The target was a Mut7-C RNAse domain-containing protein from Desulfovibrionaceae.

Target sequence: MRIGEQEVDFSYLPGQDDTMDLWPASVPVDVTRETRLRSALARAGRFLVDENVAGLVPLLRGLGLDTVYDRTWSDAHIAETAFREARVLLSRDRALLKRSCVQHGRLVRSQQPDEQLVEVLALYPRPGDAIPFTRCLRCNCLLQPVAKERIRHRLEPRTKRYYDRFSICPECDRLFWPGSHQRSMWERYVSLGVADAREIPDRLD

Starting minibinder sequence: MKIRFFNGKEVEVPGLSLKDVEEIDIIILSYDPDTNKVVFVLKGLTKDGLKEYYAEVDLDSDEEPEVKIEPVKL

This is the structural model for those sequences.
């Protein structure tokens, strides 16, 4: 596992003698700006995930990152959607990434989801408004708080007894609360270095 | 034209010259610092249309990488 290892993007400048020079991204050239050749990169933390890296989906969504995934989509539809919605396309499929409309694509090198997560977030750091456990892991939509009294009849006895803060997915109607699963995910994020232990979400504290 | 990387490695891109492009951009699909390999797509907008090139480059190799012309897909 390569925690803390730097994923590097490149700056580039057309130079003299018909040469374009490339350097690691320490030069103040904003390669994310819109050009005639490339749409602007949307706000950080918006992804489209290909099936061959599907293990990233719950990990990214758990960190509050807007992550589109649909295993039934063709490569053409994936590429067009990533372009239209200004998402970073994550894949291990070179043919998909070579499509002309893919303007923000990444060939994910690691095969293990934890390593893939570290690899991706080293290049695309989580924005400050991406709050863990605010998105449905299944539907990607933002969860909404729901009063315990309104969903009390849906709770198992131990959950009803020990938990008071609940969220609901407006798409699939699933309930979420800070149980052992979310605590385990949080500990996983902290151990990988992609979350700061001092910033534990209020709902888990 | 040539692409010159930070370690001095140069990659030839035949059929494209900087003086003929209205805009140029490079999309780095991957860089692996352990193997020092880069995968990229170069895009050049010329008066004759959009030209795209794909390459996988080993920055530590002396061999000239194969750079391919990729057609524009809609």
């Amino acid at each position: 596992m390569r925690i803390g290892e730097q994923e590097v993007d490149f700056s580039y400048l057309p130079g003299q003698d018909d040469t374009m020079d490339l350097w690691p991204a320490s030069v103040p050239v904003d390669v994310t700006r819109e050009t005639r050749l490339r749409s602007a990169l949307a706000r950080a933390g918006r992804f489209l995930v290909d099936e061959n890296v599907a293990g990233l989906v719950p990990l990214l969504r758990g960190l509050g990152l807007d992550t589109v995934y649909d295993r039934t989509w063709s490569d053409a539809h994936i590429a067009e959607t990533a372009f239209r919605e200004a998402r970073v396309l994550l894949s291990r499929d070179r043919a998909l990434l070579k499509r002309s409309c893919v303007q923000h694509g990444r060939l994910v090198r690691s095969q293990q989801p934890d390593e893939q997560l570290v690899e991706v977030l080293a290049l695309y750091p989580r924005p400050g408004d991406a709050i863990p456990f605010t998105r449905c892991l299944r539907c990607n939509c933002l969860l909404q708080p729901v009063a315990k009294e309104r969903i009390r009849h849906r709770l198992e006895p131990r959950t009803k007894r020990y938990y008071d803060r609940f969220s609901i997915c407006p798409e699939c109607d699933r309930l979420f609360w800070p149980g052992s699963h979310q605590r385990s995910m949080w500990e996983r994020y902290v151990s990988l270095g992609v979350a700061d232990a001092r910033e534990i979400p209020d709902r888990l504290d | 034209m040539k692409i010159r990387f930070f370690n001095g490695k140069e990659v030839e891109v035949p059929g494209l010259s900087l003086k003929d492009v209205e805009e140029i951009d490079i999309i780095i699909l991957s860089y692996d610092p352990d193997t020092n390999k880069v995968v990229f797509v170069l895009k050049g907008l010329t008066k004759d249309g959009l030209k795209e090139y794909y390459a996988e480059v080993d920055l530590d190799s002396d061999e000239e990488p194969e750079v391919k012309i990729e057609p524009v897909k809609l």

Every structure and every effect on binding described here came from computation, not from experiment.

## Round 1

The first swaps in the binder were isoleucine 27 to glutamine, proline 33 to asparagine, glutamate 52 to glutamine and lysine 73 to glutamate. Predicted binding was much stronger.

Lys73 had placed a positive charge near the target's Arg99. Glutamate in this loop rested against Arg99 and hydrogen-bonded to target Ser100, plausibly a better electrostatic match. Gln52 bonded to the backbone of target Lys98, Asn33 met target Arg2, and Gln27 kept the contact with target Gln103. No swap could be credited alone, and all four entered the template, the best design so far.

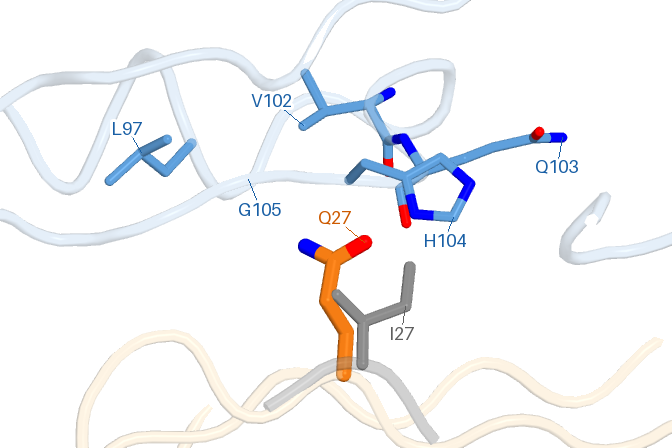
Isoleucine 27 (gray) to glutamine (orange), with target residues including Val102, Gln103 and His104 in blue. Here and below, any dashes link polar atoms that lie close in one sampled model; the description keeps to bonds found in a majority of the models.

## Round 2

The binder's third strand received aspartate 25 to glutamate, leucine 29 to alanine and tyrosine 31 to phenylalanine. The predicted effect was strongly negative.

No reliable bound structure emerged. In the template, Asp25 paired with target Arg38, Leu29 lay against target Leu97 and Gly105, and Tyr31 touched target Met1 and Phe10. Lengthening the acid or shrinking the leucine may have spoiled that fit.

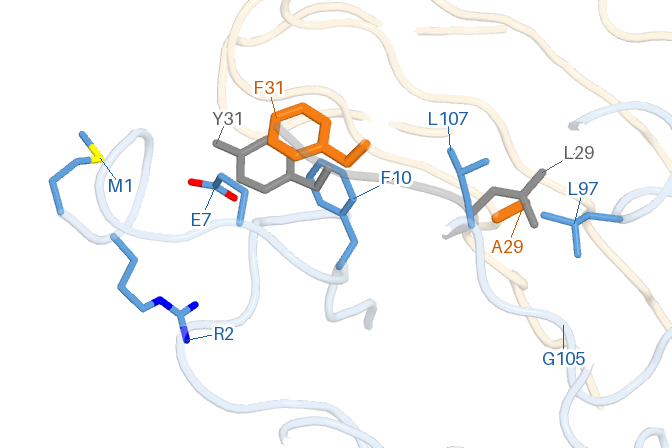
Tyrosine 31 to phenylalanine and leucine 29 to alanine, near target Phe10, Leu97 and Leu107.

## Round 3

Swapping leucine 16 to isoleucine and glutamate 56 to glutamine gave a poorer predicted binder.

Loop position 16 only grazed target Asp18 in either form. On the fifth strand, Glu56 had formed a salt bridge with target Arg94, whereas neutral glutamine offered a hydrogen bond. The lost charge pairing seemed the likelier cause.

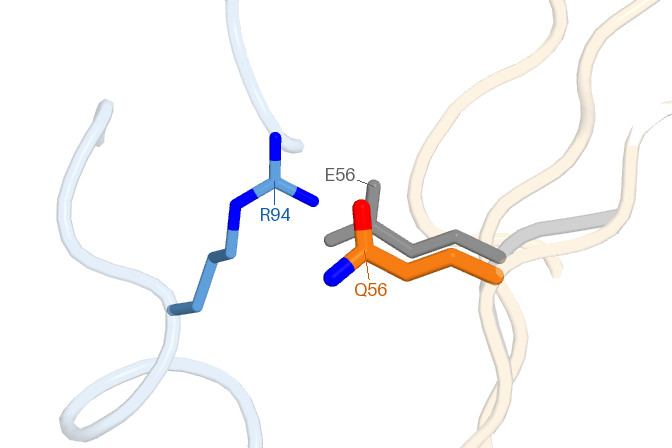
Glutamate 56 to glutamine, beside target Arg94.

## Round 4

Isoleucine 24 to alanine, isoleucine 28 to aspartate and tyrosine 54 to glutamine were together computed to be highly unfavorable.

The variant could not be placed with confidence. The two third-strand isoleucines had covered target Met20 and Phe10, while Tyr54 had lain against target Arg94 and Lys98. Each swap removed nonpolar surface, and a charge beside the Phe10 ring was probably costly.

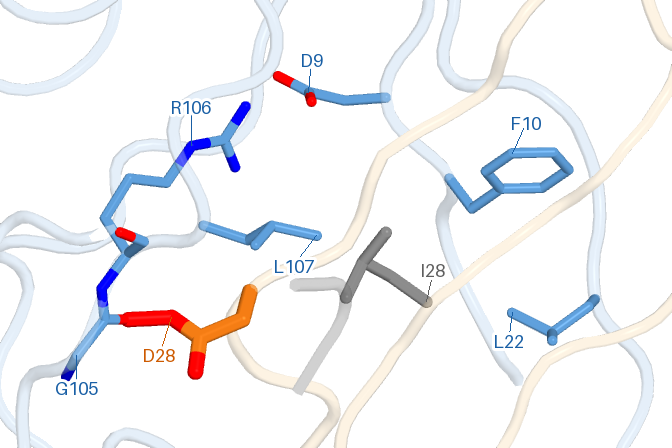
Isoleucine 28 to aspartate, with target Phe10, Leu22 and Arg106.

## Round 5

This round combined methionine 1 to tyrosine, isoleucine 3 to tryptophan and lysine 43 to methionine. Predicted binding was far weaker.

With no trustworthy complex, only the old contacts offered clues. The binder's Met1 and Ile3 had sat against target Met20 and Leu22, where large rings might not fit. Lys43 had donated hydrogen bonds to the target backbone at Ser100 and Val102, which a methionine side chain could not do.

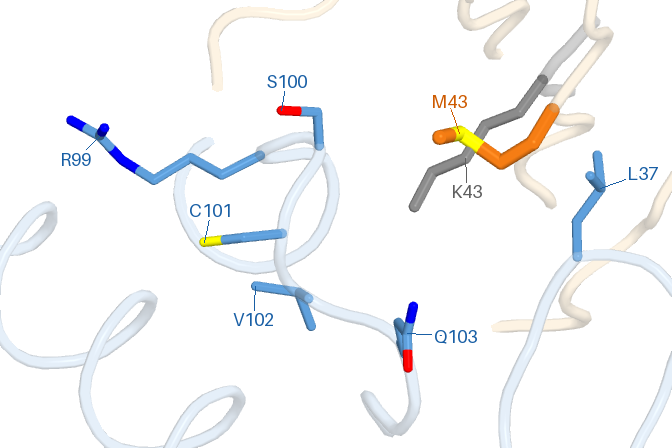
Lysine 43 to methionine, near target Leu37, Ser100 and Val102.

## Round 6

The swaps were glutamine 27 to isoleucine, asparagine 33 to proline, glutamine 52 to asparagine and glutamate 73 to lysine. Their predicted effect was negative.

Three restored starting residues. Pro33 lost the contact with target Arg2, and Lys73 bonded to the target only through its own backbone. Asn52, shorter than glutamine, apparently could not reach the backbone of target Lys98 to hydrogen-bond.

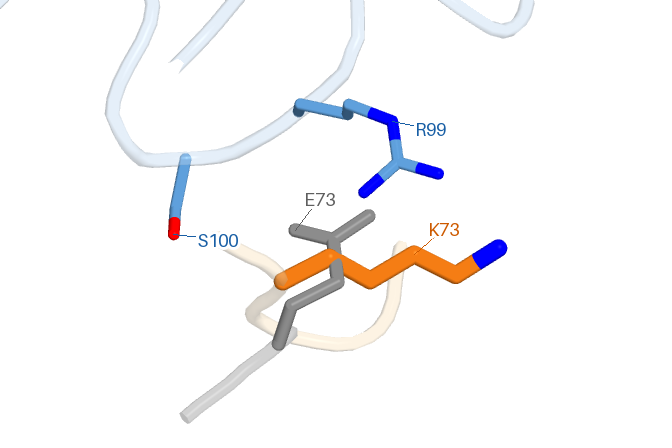
Glutamate 73 to lysine, beside target Arg99 and Ser100.

## Round 7

With valine 39 to isoleucine and leucine 74 to valine, the design was a better predicted binder and became the template.

The contacts did not explain the gain. On the fourth strand, Ile39 touched target Leu107 less than valine had, and the binder's terminal residue had no lasting target contact before or after.

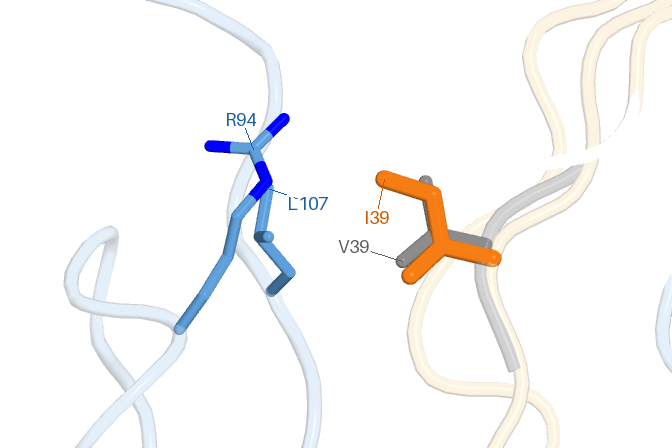
Valine 39 to isoleucine, with target Arg94 and Leu107.

## Round 8

Next came phenylalanine 6 to glycine, asparagine 36 to aspartate and glutamate 70 to alanine. The combination was computed to be very unfavorable.

The binder's Phe6, in the loop after the first strand, had nestled among target residues including Phe10, Trp23 and Pro24. Glycine kept the backbone bond to target Leu22 but left this hydrophobic patch uncovered. Ala70 also gave up a salt bridge to target Lys98, and Asp36 lost touch with target Arg2, so the cost may have been shared.

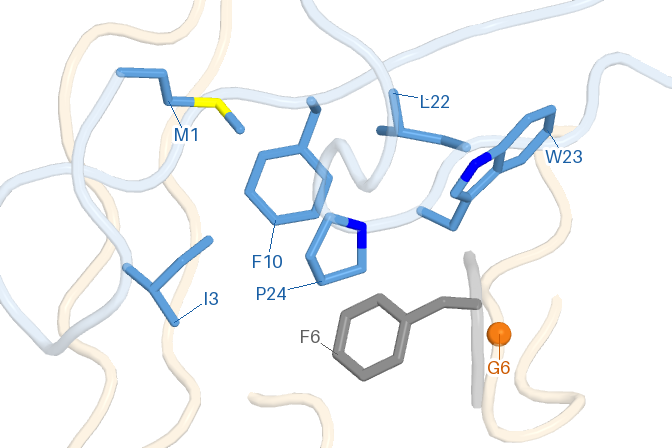
Phenylalanine 6 to glycine, among target Phe10, Leu22, Trp23 and Pro24.

## Round 9

After methionine 1 to arginine, glutamate 23 to glycine, valine 41 to isoleucine and glutamate 73 to glutamine, predicted binding was weaker.

The binder's Arg1 lost methionine's contact with target Met20, and Gly23 had no side chain to lay against target Arg36 and Leu37. Gln73 stayed beside target Arg99 but lacked the salt bridge seen in this template. Any of these losses could have mattered, while Ile41 preserved the contact with target Lys98.

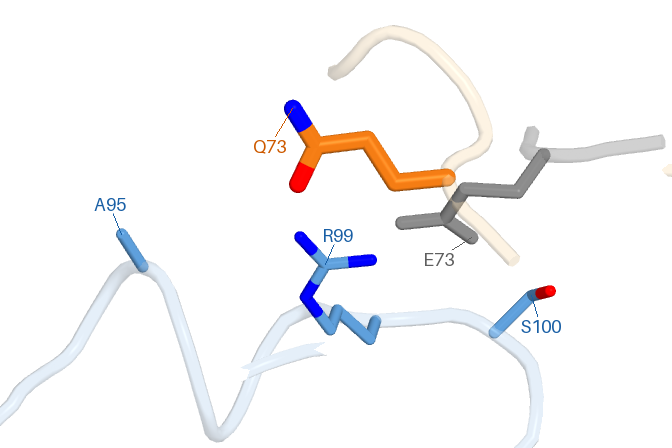
Glutamate 73 to glutamine, near target Ala95, Arg99 and Ser100.

## Round 10

Asparagine 7 to serine, isoleucine 26 to valine, serine 30 to asparagine and valine 38 to arginine produced a much poorer predicted binder.

On the third strand, Ile26 had contacted target Tyr12, Met20 and Leu22. Valine touched Tyr12 and Phe10 instead and lost a backbone bond to target Arg38. The binder's new Arg38 also pressed against target Phe10, while its Tyr31 lost that contact. Disturbed hydrophobic packing was a reasonable explanation.

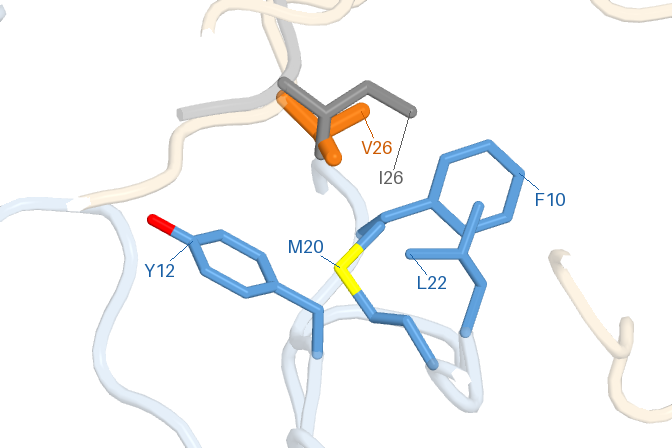
Isoleucine 26 to valine, with target Phe10, Tyr12, Met20 and Leu22.

## Round 11

Tyrosine 31 to phenylalanine was paired with glutamate 56 to tyrosine. The predicted effect was sharply negative.

No dependable binding arrangement was found. Tyrosine at 56 could not replace the salt bridge to target Arg94, and Phe31 lacked the hydroxyl of a ring that had touched target Ile3 and Phe10. Both Phe31 variants had now fared badly, although neither isolated that swap.

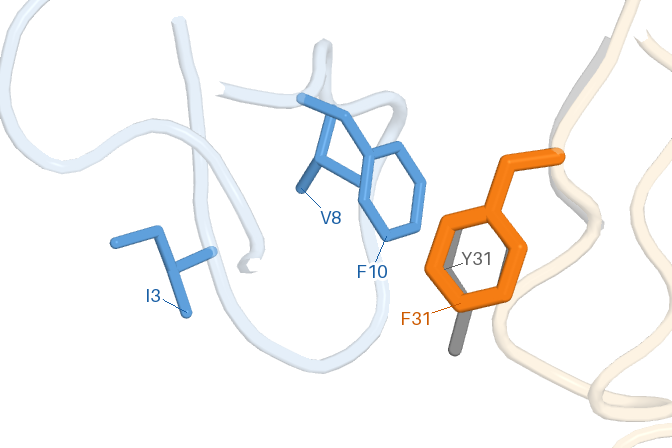
Tyrosine 31 to phenylalanine, beside target Ile3, Val8 and Phe10.

## Round 12

The binder received phenylalanine 5 to valine, leucine 18 to phenylalanine, glutamine 27 to leucine and leucine 29 to tyrosine. Predicted binding was much weaker.

The modelled complex was too uncertain to interpret. Previously, Phe5 had covered target Phe10 and Leu22, Leu18 had fitted against target Pro14, Asp18 and Thr19, and Leu29 had met target Leu97. Valine may have left a gap, and the new rings may have crowded sites suited to leucine.

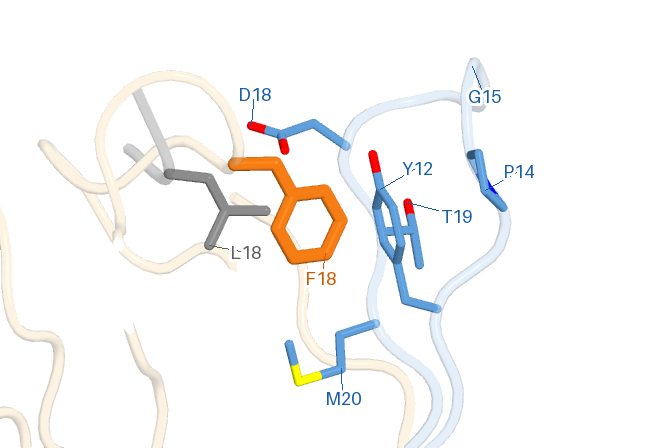
Leucine 18 to phenylalanine, near target Pro14, Asp18 and Thr19.

## Round 13

Arginine 4 to asparagine, asparagine 33 to leucine and glutamine 52 to aspartate were computed to be strongly unfavorable.

Asn4 preserved the first strand's backbone pairing, but the salt bridge to target Asp21 became a hydrogen bond. Leu33 could not reproduce asparagine's bonds to the target backbone from Gly4 to Gln6, and Asp52 lost the bond to the backbone of target Lys98. Strand pairing apparently could not make up for these side-chain losses.

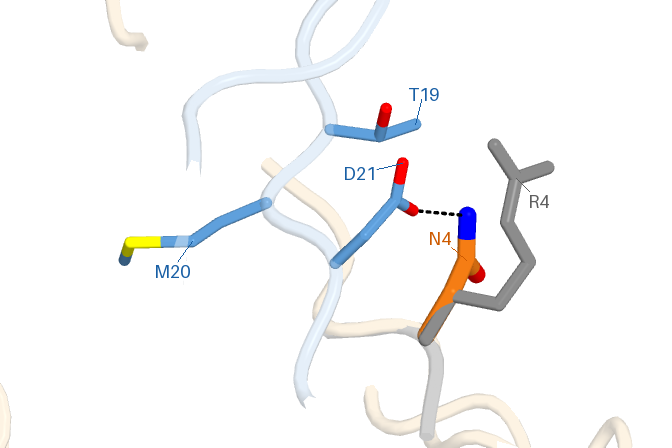
Arginine 4 to asparagine, with target Thr19, Met20 and Asp21.

## Round 14

This variant carried lysine 2 to arginine, isoleucine 24 to proline, aspartate 25 to isoleucine and leucine 50 to serine. It was a far poorer predicted binder.

The binder's Arg2 kept its backbone pairing, and position 50 was peripheral. Ile25, however, lost the hydrogen bond to target Tyr12 and the salt bridge to target Arg38. The binder's Glu22 and Glu23 also lost contacts with target Arg36, perhaps because proline distorted the start of the third strand.

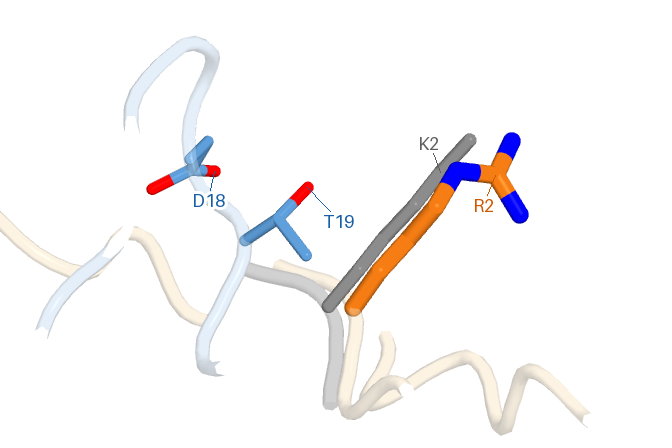
Lysine 2 to arginine, beside target Asp18 and Thr19.

## Round 15

Aspartate 25 to asparagine and isoleucine 26 to valine had a negative predicted effect.

Asn25 still bonded to target Tyr12 and touched target Leu37, but formed no salt bridge with target Arg38. Val26 kept its hydrophobic partners yet, as in round 10, lost the backbone bond to that arginine. A looser hold on Arg38 was a likely cause.

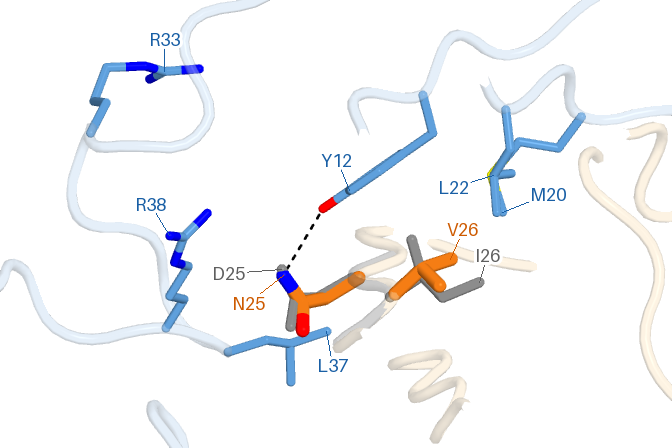
Isoleucine 26 to valine and aspartate 25 to asparagine, near target Tyr12, Met20, Leu37 and Arg38.

## Round 16

The swaps were serine 30 to aspartate, glutamate 64 to glutamine and isoleucine 69 to glutamate. They were computed to be favorable, and all joined the template.

On the third strand, Asp30 retained serine's contacts with target Leu107 and Arg109 and added a salt bridge to Arg109. Loop positions 64 and 69 made no persistent target contact, so the new charge pair was the most plausible contributor, though it was not tested alone.

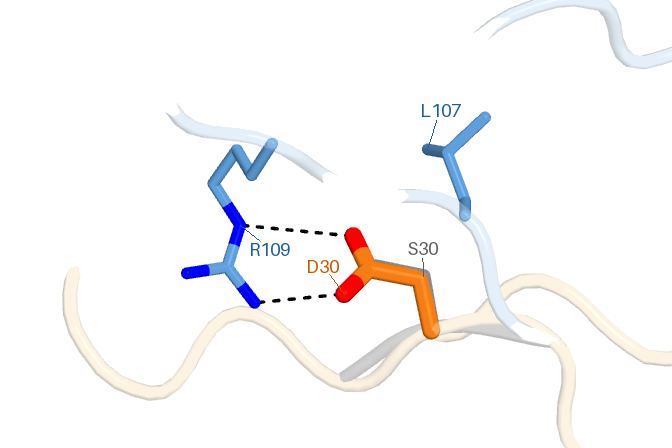
Serine 30 to aspartate, with target Leu107 and Arg109.

## Round 17

With asparagine 33 to proline, leucine 42 to valine, lysine 43 to leucine and glutamate 73 to proline, predicted binding was far weaker.

The variant had no convincing placement on the target. Asn33 had bonded to the backbone of target Glu7, Lys43 to that of target Ser100 and Val102, and Glu73 to Ser100. Their nonpolar replacements could supply none of those side-chain bonds, which probably contributed.

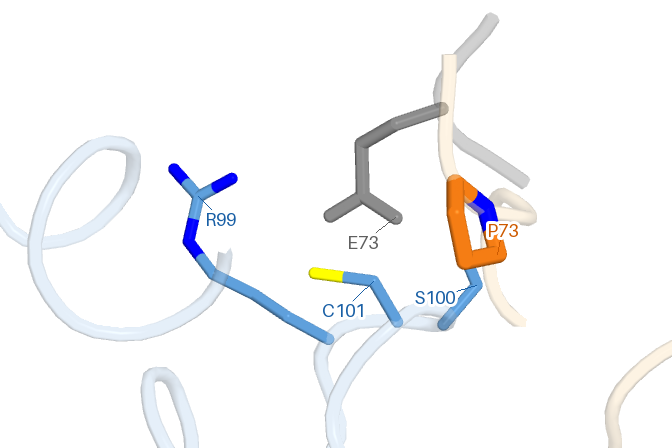
Glutamate 73 to proline, overlaid on the template's pose beside target Arg99, Ser100 and Cys101.

## What the target favored

The best design was the round 16 template, which carried the swaps from rounds 1, 7 and 16. Its predicted binding was much stronger than the starting design's, and its interface was modelled with confidence.

Final sequence: MKIRFFNGKEVEVPGLSLKDVEEIDIQILDYDNDTNKVIFVLKGLTKDGLKQYYAEVDLDSDEQPEVKEEPVEV

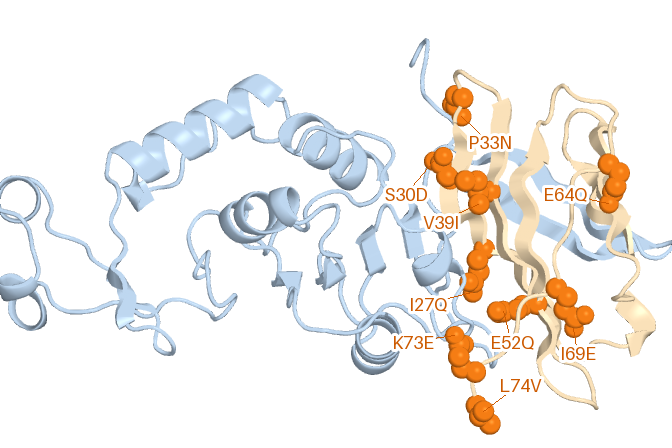
The final complex, with the target pale blue, the binder pale orange and side chains that differ from the start as orange spheres.

The predictions favored a binder that paired backbones with the target, joining binder residues 2, 4 and 6 to target Asp18, Met20 and Leu22, and binder Leu29 to target Leu107. Hydrophobic side chains accompanied this pairing. The binder's aromatic Phe5, Phe6 and Tyr31 gathered around target Phe10, its isoleucines 24, 26 and 28 covered the surface from target Met20 to Phe10, and leucines suited positions 18 and 29.

Around that core, the predictions favored complementary charge. Binder acids at 22 and 23 faced target Arg36, that at 25 faced Arg38, those at 30 and 32 faced Arg109, and those at 56, 70 and 73 faced Arg94, Lys98 and Arg99, respectively. The binder's Arg4 answered target Asp21, while its Asn33, Lys43 and Gln52 hydrogen-bonded to the target backbone.

The changes to avoid, judging from swaps that always came in groups, were neutralizing those charges, shrinking or charging the hydrophobic core, putting large rings where aliphatic side chains already fitted, and replacing hydrogen-bonding side chains with shorter or nonpolar ones.